The target was a Pseudoalteromonas protein containing an antitoxin Xre/MbcA/ParS-like toxin-binding domain, with the sequence: MNVLQRAENRFDFLSIVSEEKVTKSSDPLSEIDFIHNGVTKAGVLALAETLHWDKKLIAENLDITVHFLMRNKSKRLNKHLSENVLDIARLAQFGVEYFDNIDSFNYWLDNPSIELNGDSPRNYMNSILGRLLIKQTVNKLRYGYTV

The starting design was a 74-residue minibinder: DDDDDADLDDLDDDQEILLFKLIDAAERGASMREVRRYMRYSRRGRRLIRAGMTRREQREIMRKLRRYLRRHRR

This is the structural model for those sequences.
């Protein structure tokens, strides 16, 4: 394991988005409790900054607007939005670990994929089923590249 | 010096997101009739109506929209 890979693998997007209230190693009951409390808009912005996603991009991936995101940054999101934010954070954790770093994950997200009939994987980021499809696609790449 | 932004604080997250999506459409040139159709036929709008958003609440969202556009020049 090289130094870059260890640094990227030790990066904890769940901790970043939750302001250290949950981690990638937290059990599901702890995450449920946190979701009921709610993710702050500031936590969403911290996640986006870490992933090199601008405000427009994270707003699109959450199916919200930049105006909503930037208004009252300390406000906690409702349960549904908080679940989506954590799901994106978990997907990013999974994807960055497979692609070894954030920029490689973003490159793959933003370019046409044969596995998605030429669609960019990013196009599926704004729904639960779309994020499941992205994860399944990464798993297909993983097993197809194993020798 | 206006308190229009406090007017938005009584909306829940989904209503506030819907309002800003309507504002975005209006700023791109949609008429008020088109904006009202978007509120009724968009996925989020239909979900809110199905969940019990009343016609009074819909009118209140349109009132907030017009007030926002008047006070926040593009």
């Amino acid at each position: 394991m090289n130094v870059l890979q260890r640094a990227e693998n030790r990066f904890d997007f769940l901790s970043i988005v939750s302001e250290e209230k949950v981690t990638k190693s937290s059990d599901p009951l702890s995450e449920i409790d946190f979701i009921h409390n709610g993710v702050t808009k500031a936590g969403v912005l911290a996640l986006a900054e870490t992933l090199h996603w601008d405000k427009k991009l994270i707003a699109e991936n959450l199916d919200i607007t930049v105006h909503f995101l930037m208004r009252n940054k300390s406000k906690r999101l409702n349960k549904h939005l908080s679940e989506n934010v954590l799901d994106i954070a978990r997907l990013a954790q999974f994807g960055v670990e497979y692609f070894d770093n954030i920029d490689s994950f973003n490159y793959w997200l933003d370019n046409p994929s044969i596995e998605l009939n030429g669609d960019s994987p990013r196009n599926y980021m704004n729904s639960i089923l779309g994020r499941l499809l992205i994860k399944q696609t990464v798993n297909k790449l993983r097993y197809g590249y194993t020798v | 010096d206006d308190d229009d932004d406090a007017d938005l604080d009584d909306l829940d997250d989904d209503q506030e997101i819907l309002l800003f999506k309507l504002i975005d459409a209006a700023e791109r040139g949609a008429s008020m009739r088109e904006v009202r159709r978007y509120m009724r036929y968009s996925r989020r709008g239909r979900r809110l109506i199905r969940a019990g958003m009343t016609r009074r609440e819909q009118r209140e969202i349109m009132r907030k929209l017009r007030r926002y556009l008047r006070r926040h020049r593009r």

The site comprised an exposed hydrophobic patch formed by target I64, F68 and L81, bordered by basic R71 and K75, acidic D63 and polar T65, H67 and N78. The binder's second helix covered the patch, while its acidic first helix approached target R71. All structures and changes in binding described here were computed, and none was measured in the laboratory.

## Round 1: D5S/L8S

In the binder's first helix, serines replaced D5, which made a backbone hydrogen bond to target R71, and L8, which rested against the same arginine. The variant was predicted to perform worse than the starting design. S8 formed a hydrogen bond to R71, but S5 held no stable contact, so the new bond may not have repaid what was lost.

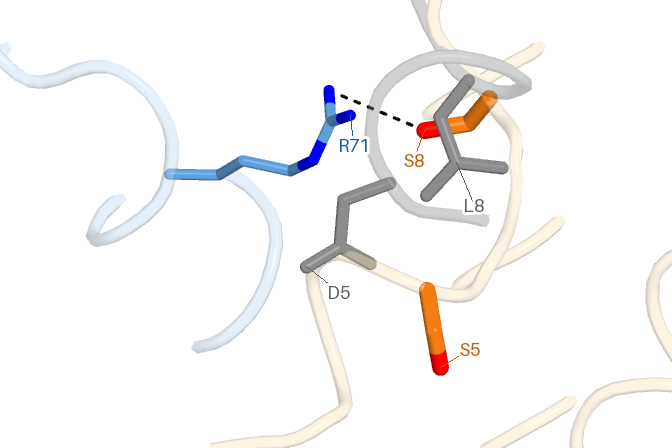
D5S/L8S beside target R71, with old side chains in gray, new ones in orange and target residues in blue. In every panel, a dashed line is a polar contact in that particular model; the discussion ignores those that don't recur across predictions.

## Round 2: D3E/F20Y

Binder D3, in the first helix, had no lasting contact, whereas F20, in the second, lay against target T65, H67, F68 and R71. In the model, D3E/F20Y seemed to help binding, and it became the current lead. E3 remained free, and Y20 kept all these partners except R71. Elsewhere, binder D5 gained a salt bridge to target R71, D14 a hydrogen bond to target N78, and R47 packing against target H80. The tyrosine may have shifted how the binder sat, although neither change was isolated.

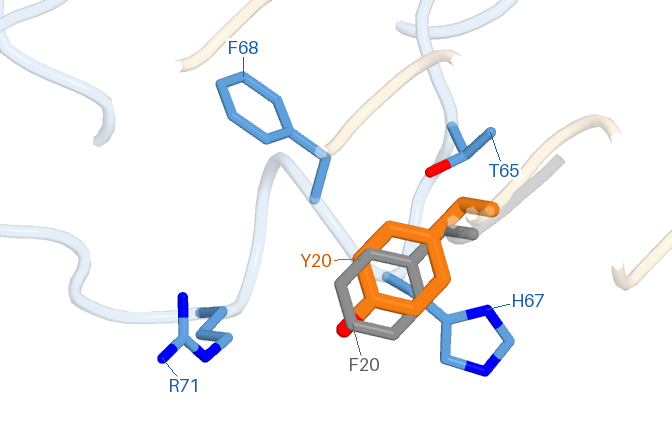
F20Y among target T65, H67, F68 and R71.

## Round 3: D9W/D14H/R43L/R47H

Binder D9 formed a salt bridge with target R71, and D14 a hydrogen bond with target N78. In the fourth helix, R43 grazed target D63, N126 and S127, and R47 leaned on target H80. Under these four changes, predicted binding was far worse. No reliable pose emerged, so the loss of polar contacts was only a possible cause.

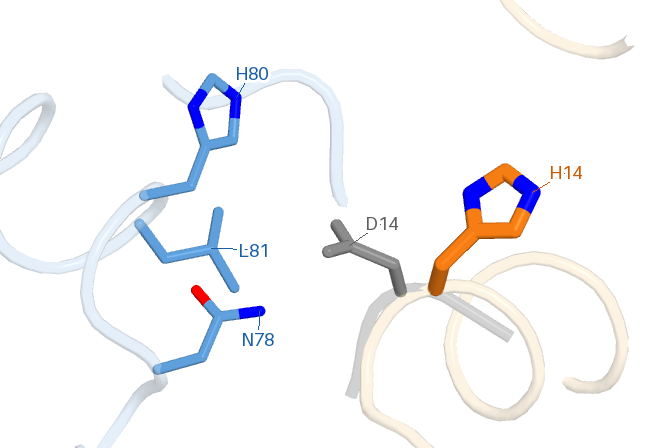
D14H near target N78, H80 and L81.

## Round 4: L65V

L65V shortened a side chain in the binder's fifth helix that had no persistent target contact. The variant showed a loss in computed affinity. V65 also stayed off the target, but binder D5 and D14 lost their hydrogen bonds and R47 its packing, perhaps because altered packing within the binder reached the interface.

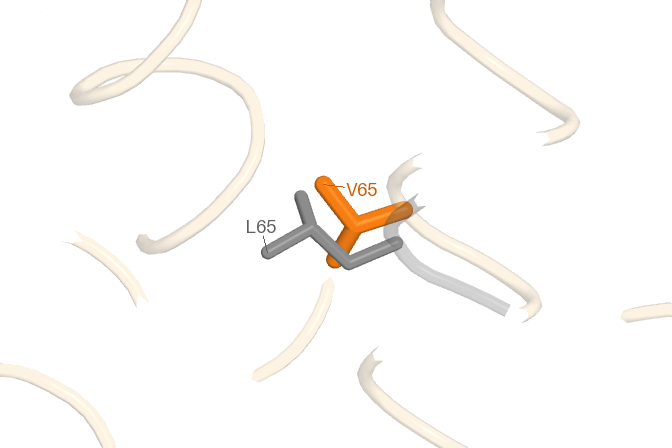
L65V, with no target residue close enough to be drawn.

## Round 5: L8Q/K21F

Binder L8 touched target R71, and K21, in the second helix, packed against target D63 and formed a salt bridge with it. L8Q/K21F was predicted to perform far worse than the current lead, and could not be placed with confidence. Phenylalanine cannot pair with a carboxylate, a plausible cause, though L8Q may have contributed.

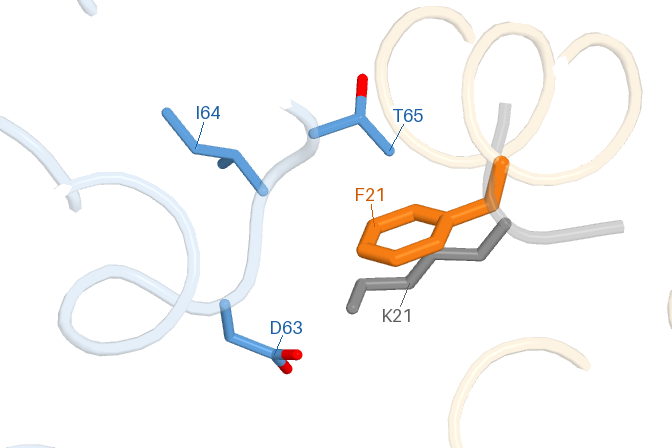
K21F beside target D63, I64 and T65.

## Round 6: L8D/Y20L

This pair replaced binder L8, against target R71, and Y20, against target T65, H67 and F68. It seemed to hurt modelled binding severely. D8 found no stable partner, L20 reached only H67 and F68, and binder D9 lost its salt bridge to R71. Another carboxylate may have unsettled the already acidic first helix, but this round could not separate the two changes.

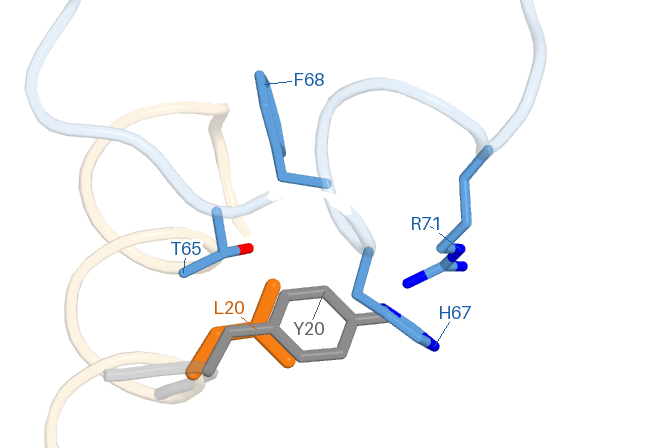
Y20L with target T65, H67, F68 and R71.

## Round 7: D1S/R28A/R44F/R47Q

Binder D1, at the terminus, and R28, in the second helix, had no regular target partners. In the fourth helix, R44 held target D63 through a salt bridge and a hydrogen bond to its backbone, and R47 touched target H80. With these changes, predicted binding was better, and the variant became the current lead. F44 only brushed D63, while S1, A28 and Q47 made no lasting contact. The contacts did not explain the gain, and no single change could be credited.

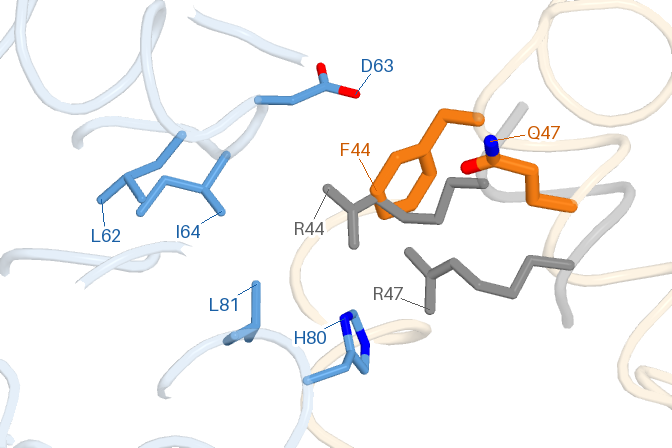
R44F/R47Q near target L62, D63, I64, H80 and L81.

## Round 8: D13W

Binder D13, in the second helix, packed against target F68 and hydrogen-bonded to the backbone of target N78. D13W brought a large loss in computed affinity and left no dependable pose. Tryptophan probably could not reproduce the close polar fit of the small aspartate against this loop.

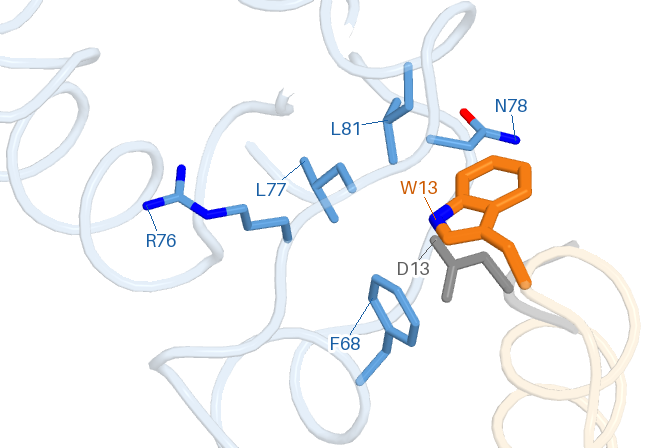
D13W beside target F68, R76, L77, N78 and L81.

## Round 9: D24Y/F44Y

Tyrosines replaced binder D24, which skimmed target T65 and H67, and F44, which skimmed target D63. The variant was predicted to perform far worse than the current lead. Yet Y24 packed against T65 and H67 and hydrogen-bonded to H67, while Y44 remained marginal. These contacts offered no explanation for the decline.

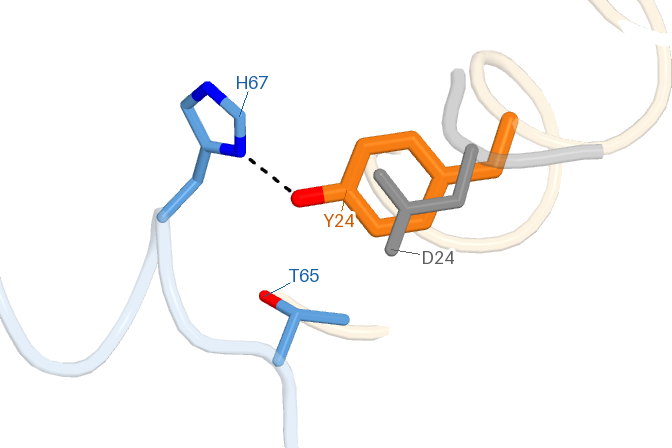
D24Y beside target T65 and H67.

## Round 10: D5S/D13L/D14L/E16R

Four acidic binder residues changed together. D5 and E16 formed salt bridges with target R71, D13 and E16 touched target F68, and D13 and D14 hydrogen-bonded to target N78 and H80, respectively. The combination appeared very damaging to modelled binding, and no pose could be trusted. Removing these carboxylates and placing an arginine near R71 probably undid the charge complementarity.

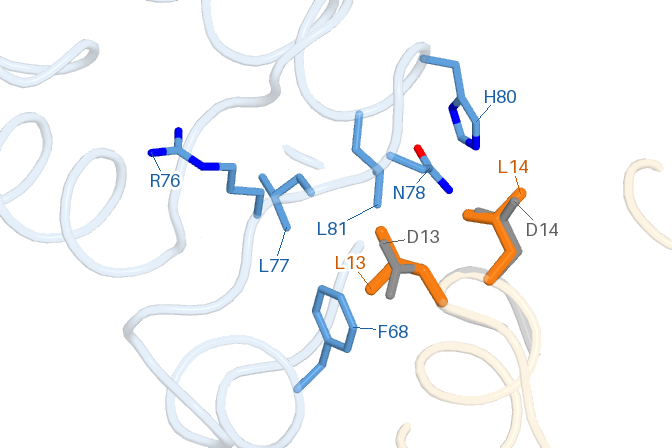
D13L/D14L laid onto the earlier design's pose, near target F68, R76, L77, N78, H80 and L81.

## Round 11: Y20L

Binder Y20, still against target T65, H67 and F68, was now changed to leucine alone. Under Y20L, predicted binding was better, and the change was carried into the current lead. L20 retained all three partners, suggesting that a compact aliphatic side chain was enough to fill this space. The loss in round 6 therefore probably reflected L8D or the different background.

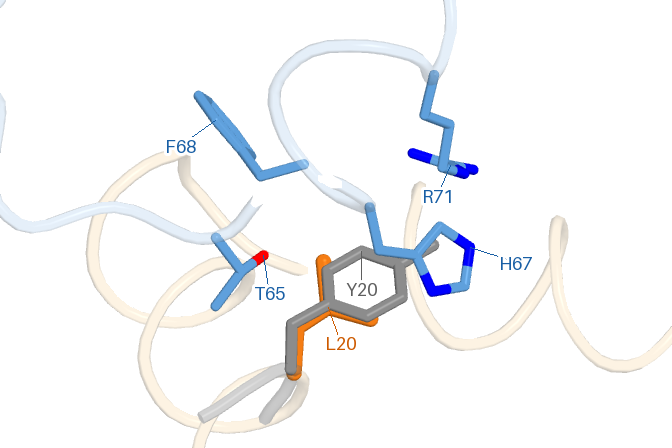
Y20L among target T65, H67, F68 and R71.

## Round 12: D13I/L20M

Binder D13 now formed a salt bridge with target K75 besides contacting target F68 and N78, while L20 covered target T65, H67 and F68. D13I/L20M gave a steep loss in predicted affinity. M20 kept the same partners, but I13 merely packed against F68 and N78. Binder E16 and D24 gained contacts with target K41 and T65, respectively, whereas D14 lost its hydrogen bond to target H80 and I17 its packing against target L81. The missing polar bonds of D13 were the likelier cause, although L20M was not excluded.

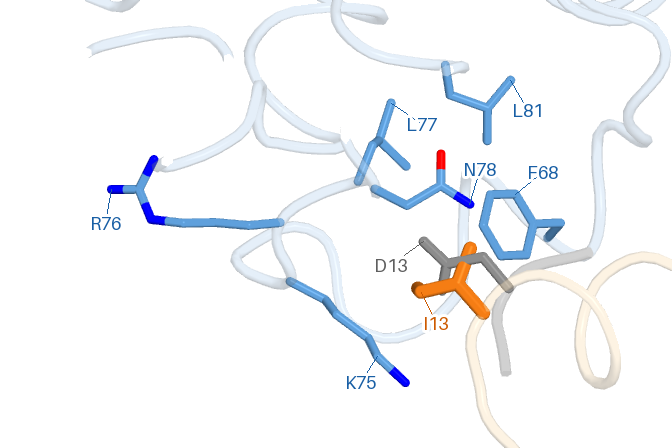
D13I with target F68, K75, R76, L77, N78 and L81.

## Round 13: D13N/E16D/L20I/K21L

These changes ran along the binder's second helix, where D13, E16 and K21 paired with target K75, R71 and D63, and L20 lay over target T65, H67 and F68. The variant was predicted to fare much worse than the current lead, and its placement was uncertain. Three salt bridges may have been compromised at once, two by lost charge and one by shortened reach.

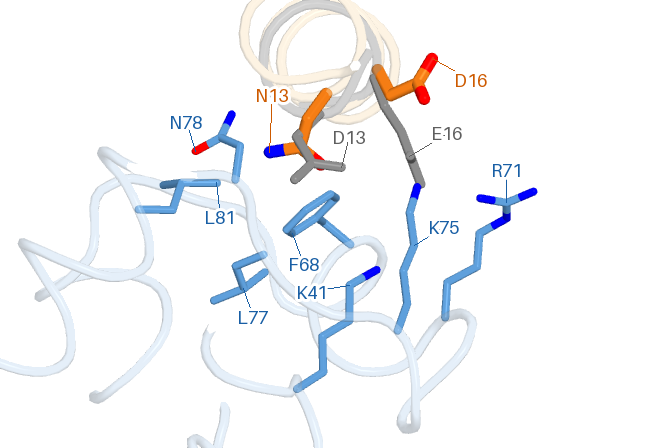
D13N/E16D laid onto the earlier design's pose, with target residues including F68, R71, K75 and N78.

## Round 14: L19F

Binder L19 lay in the second helix without consistently touching the target. L19F seemed to hurt computed binding greatly. F19 made no stable target contact either, so the interface did not account for the result, though the larger ring may have disturbed the binder's own packing.

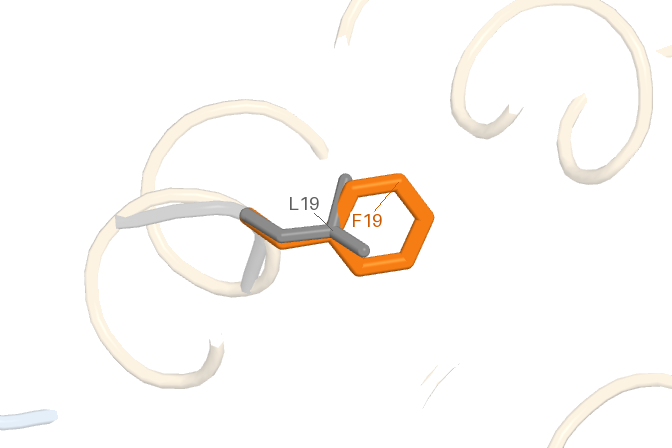
L19F, with no target residue near enough to be drawn.

## Round 15: Q47R

Q47R restored the original arginine at binder position 47, where glutamine had no regular target partner. Predicted binding was essentially unaffected, and the current lead kept Q47. R47 packed against target H80 while binder D14 lost its hydrogen bond to that histidine, so the two effects may have cancelled.

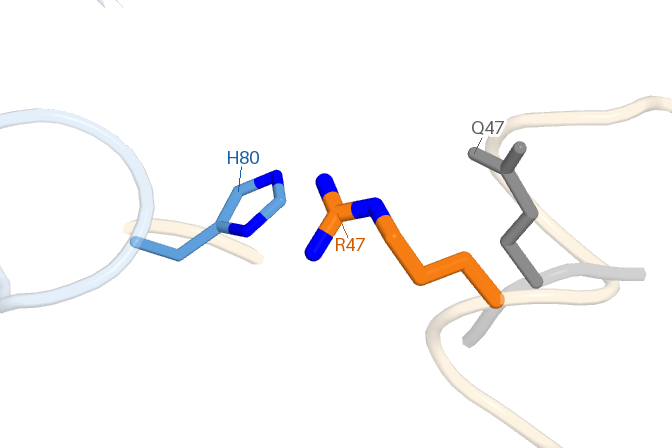
Q47R beside target H80.

## Round 16: D13K/E16D

Binder D13 engaged target K75 and N78, E16 paired with target R71, and both touched target F68. D13K/E16D produced a large drop in expected affinity, with no credible pose. Lysine probably faced repulsion from K75, and the shorter aspartate may have struggled to reach R71.

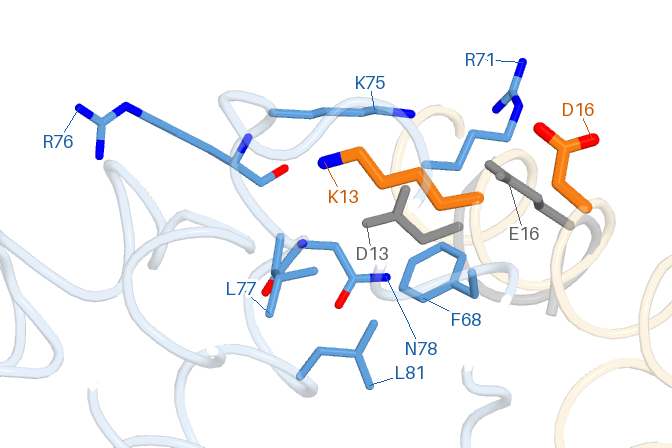
D13K/E16D laid onto the earlier design's pose, with target residues including F68, R71, K75 and N78.

## Round 17: D9W

D9W replaced a first-helix aspartate of the binder that formed a salt bridge with target R71. The variant was predicted to perform far worse than the current lead. W9 made no lasting target contact, suggesting that the lost ion pair mattered and that this change could have contributed to the decline in round 3.

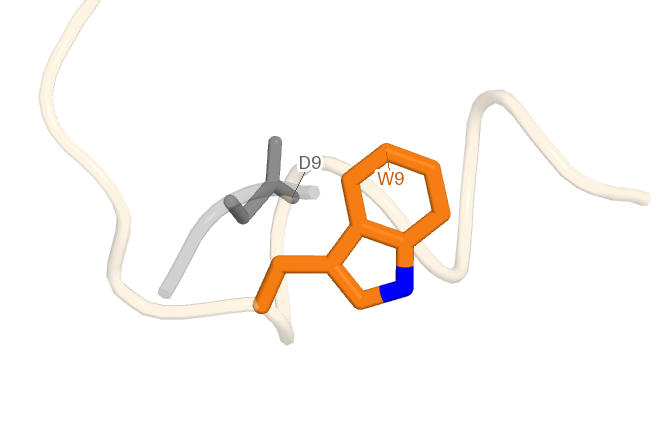
D9W, with the old binder laid onto the new pose and no target residue close enough to be drawn.

## The final design and the preferences of the site

The best design was that of round 11, which carried D1S/D3E/F20L/R28A/R44F/R47Q. It had a confidently modelled interface and was predicted to bind far better than the starting design. Its sequence was: SDEDDADLDDLDDDQEILLLKLIDAAEAGASMREVRRYMRYSRFGRQLIRAGMTRREQREIMRKLRRYLRRHRR

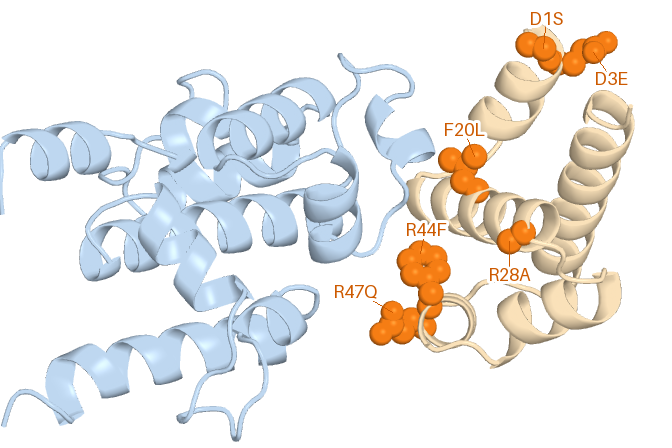
The final complex, with the target in pale blue, the binder in pale orange and side chains that differ from the start as orange spheres.

The predictions favored a small hydrophobic center surrounded by complementary charges. Binder I17 covered target I64, F68 and L81, and position 20 covered target T65, H67 and F68, with leucine preferred to tyrosine in the only isolated comparison. Acidic binder D5, D9 and E16 surrounded target R71, supported by nonpolar L8. Binder position 13 appeared to need a small acid to engage target K75 and the N78 backbone, since every variant lacking it fared far worse, though only D13W was tested alone. Binder D14 hydrogen-bonded to target H80, and basic K21 and R43 paired with target D63, whereas the arginines at binder positions 44 and 47 were dispensable.

The predictions disfavored tryptophan at binder positions 9 and 13, and combinations that stripped the acidic face, made position 8 polar, replaced K21 with a hydrophobic residue or placed tyrosines at 24 and 44. They also favored keeping binder L19 and L65, even though neither held a stable contact with the target.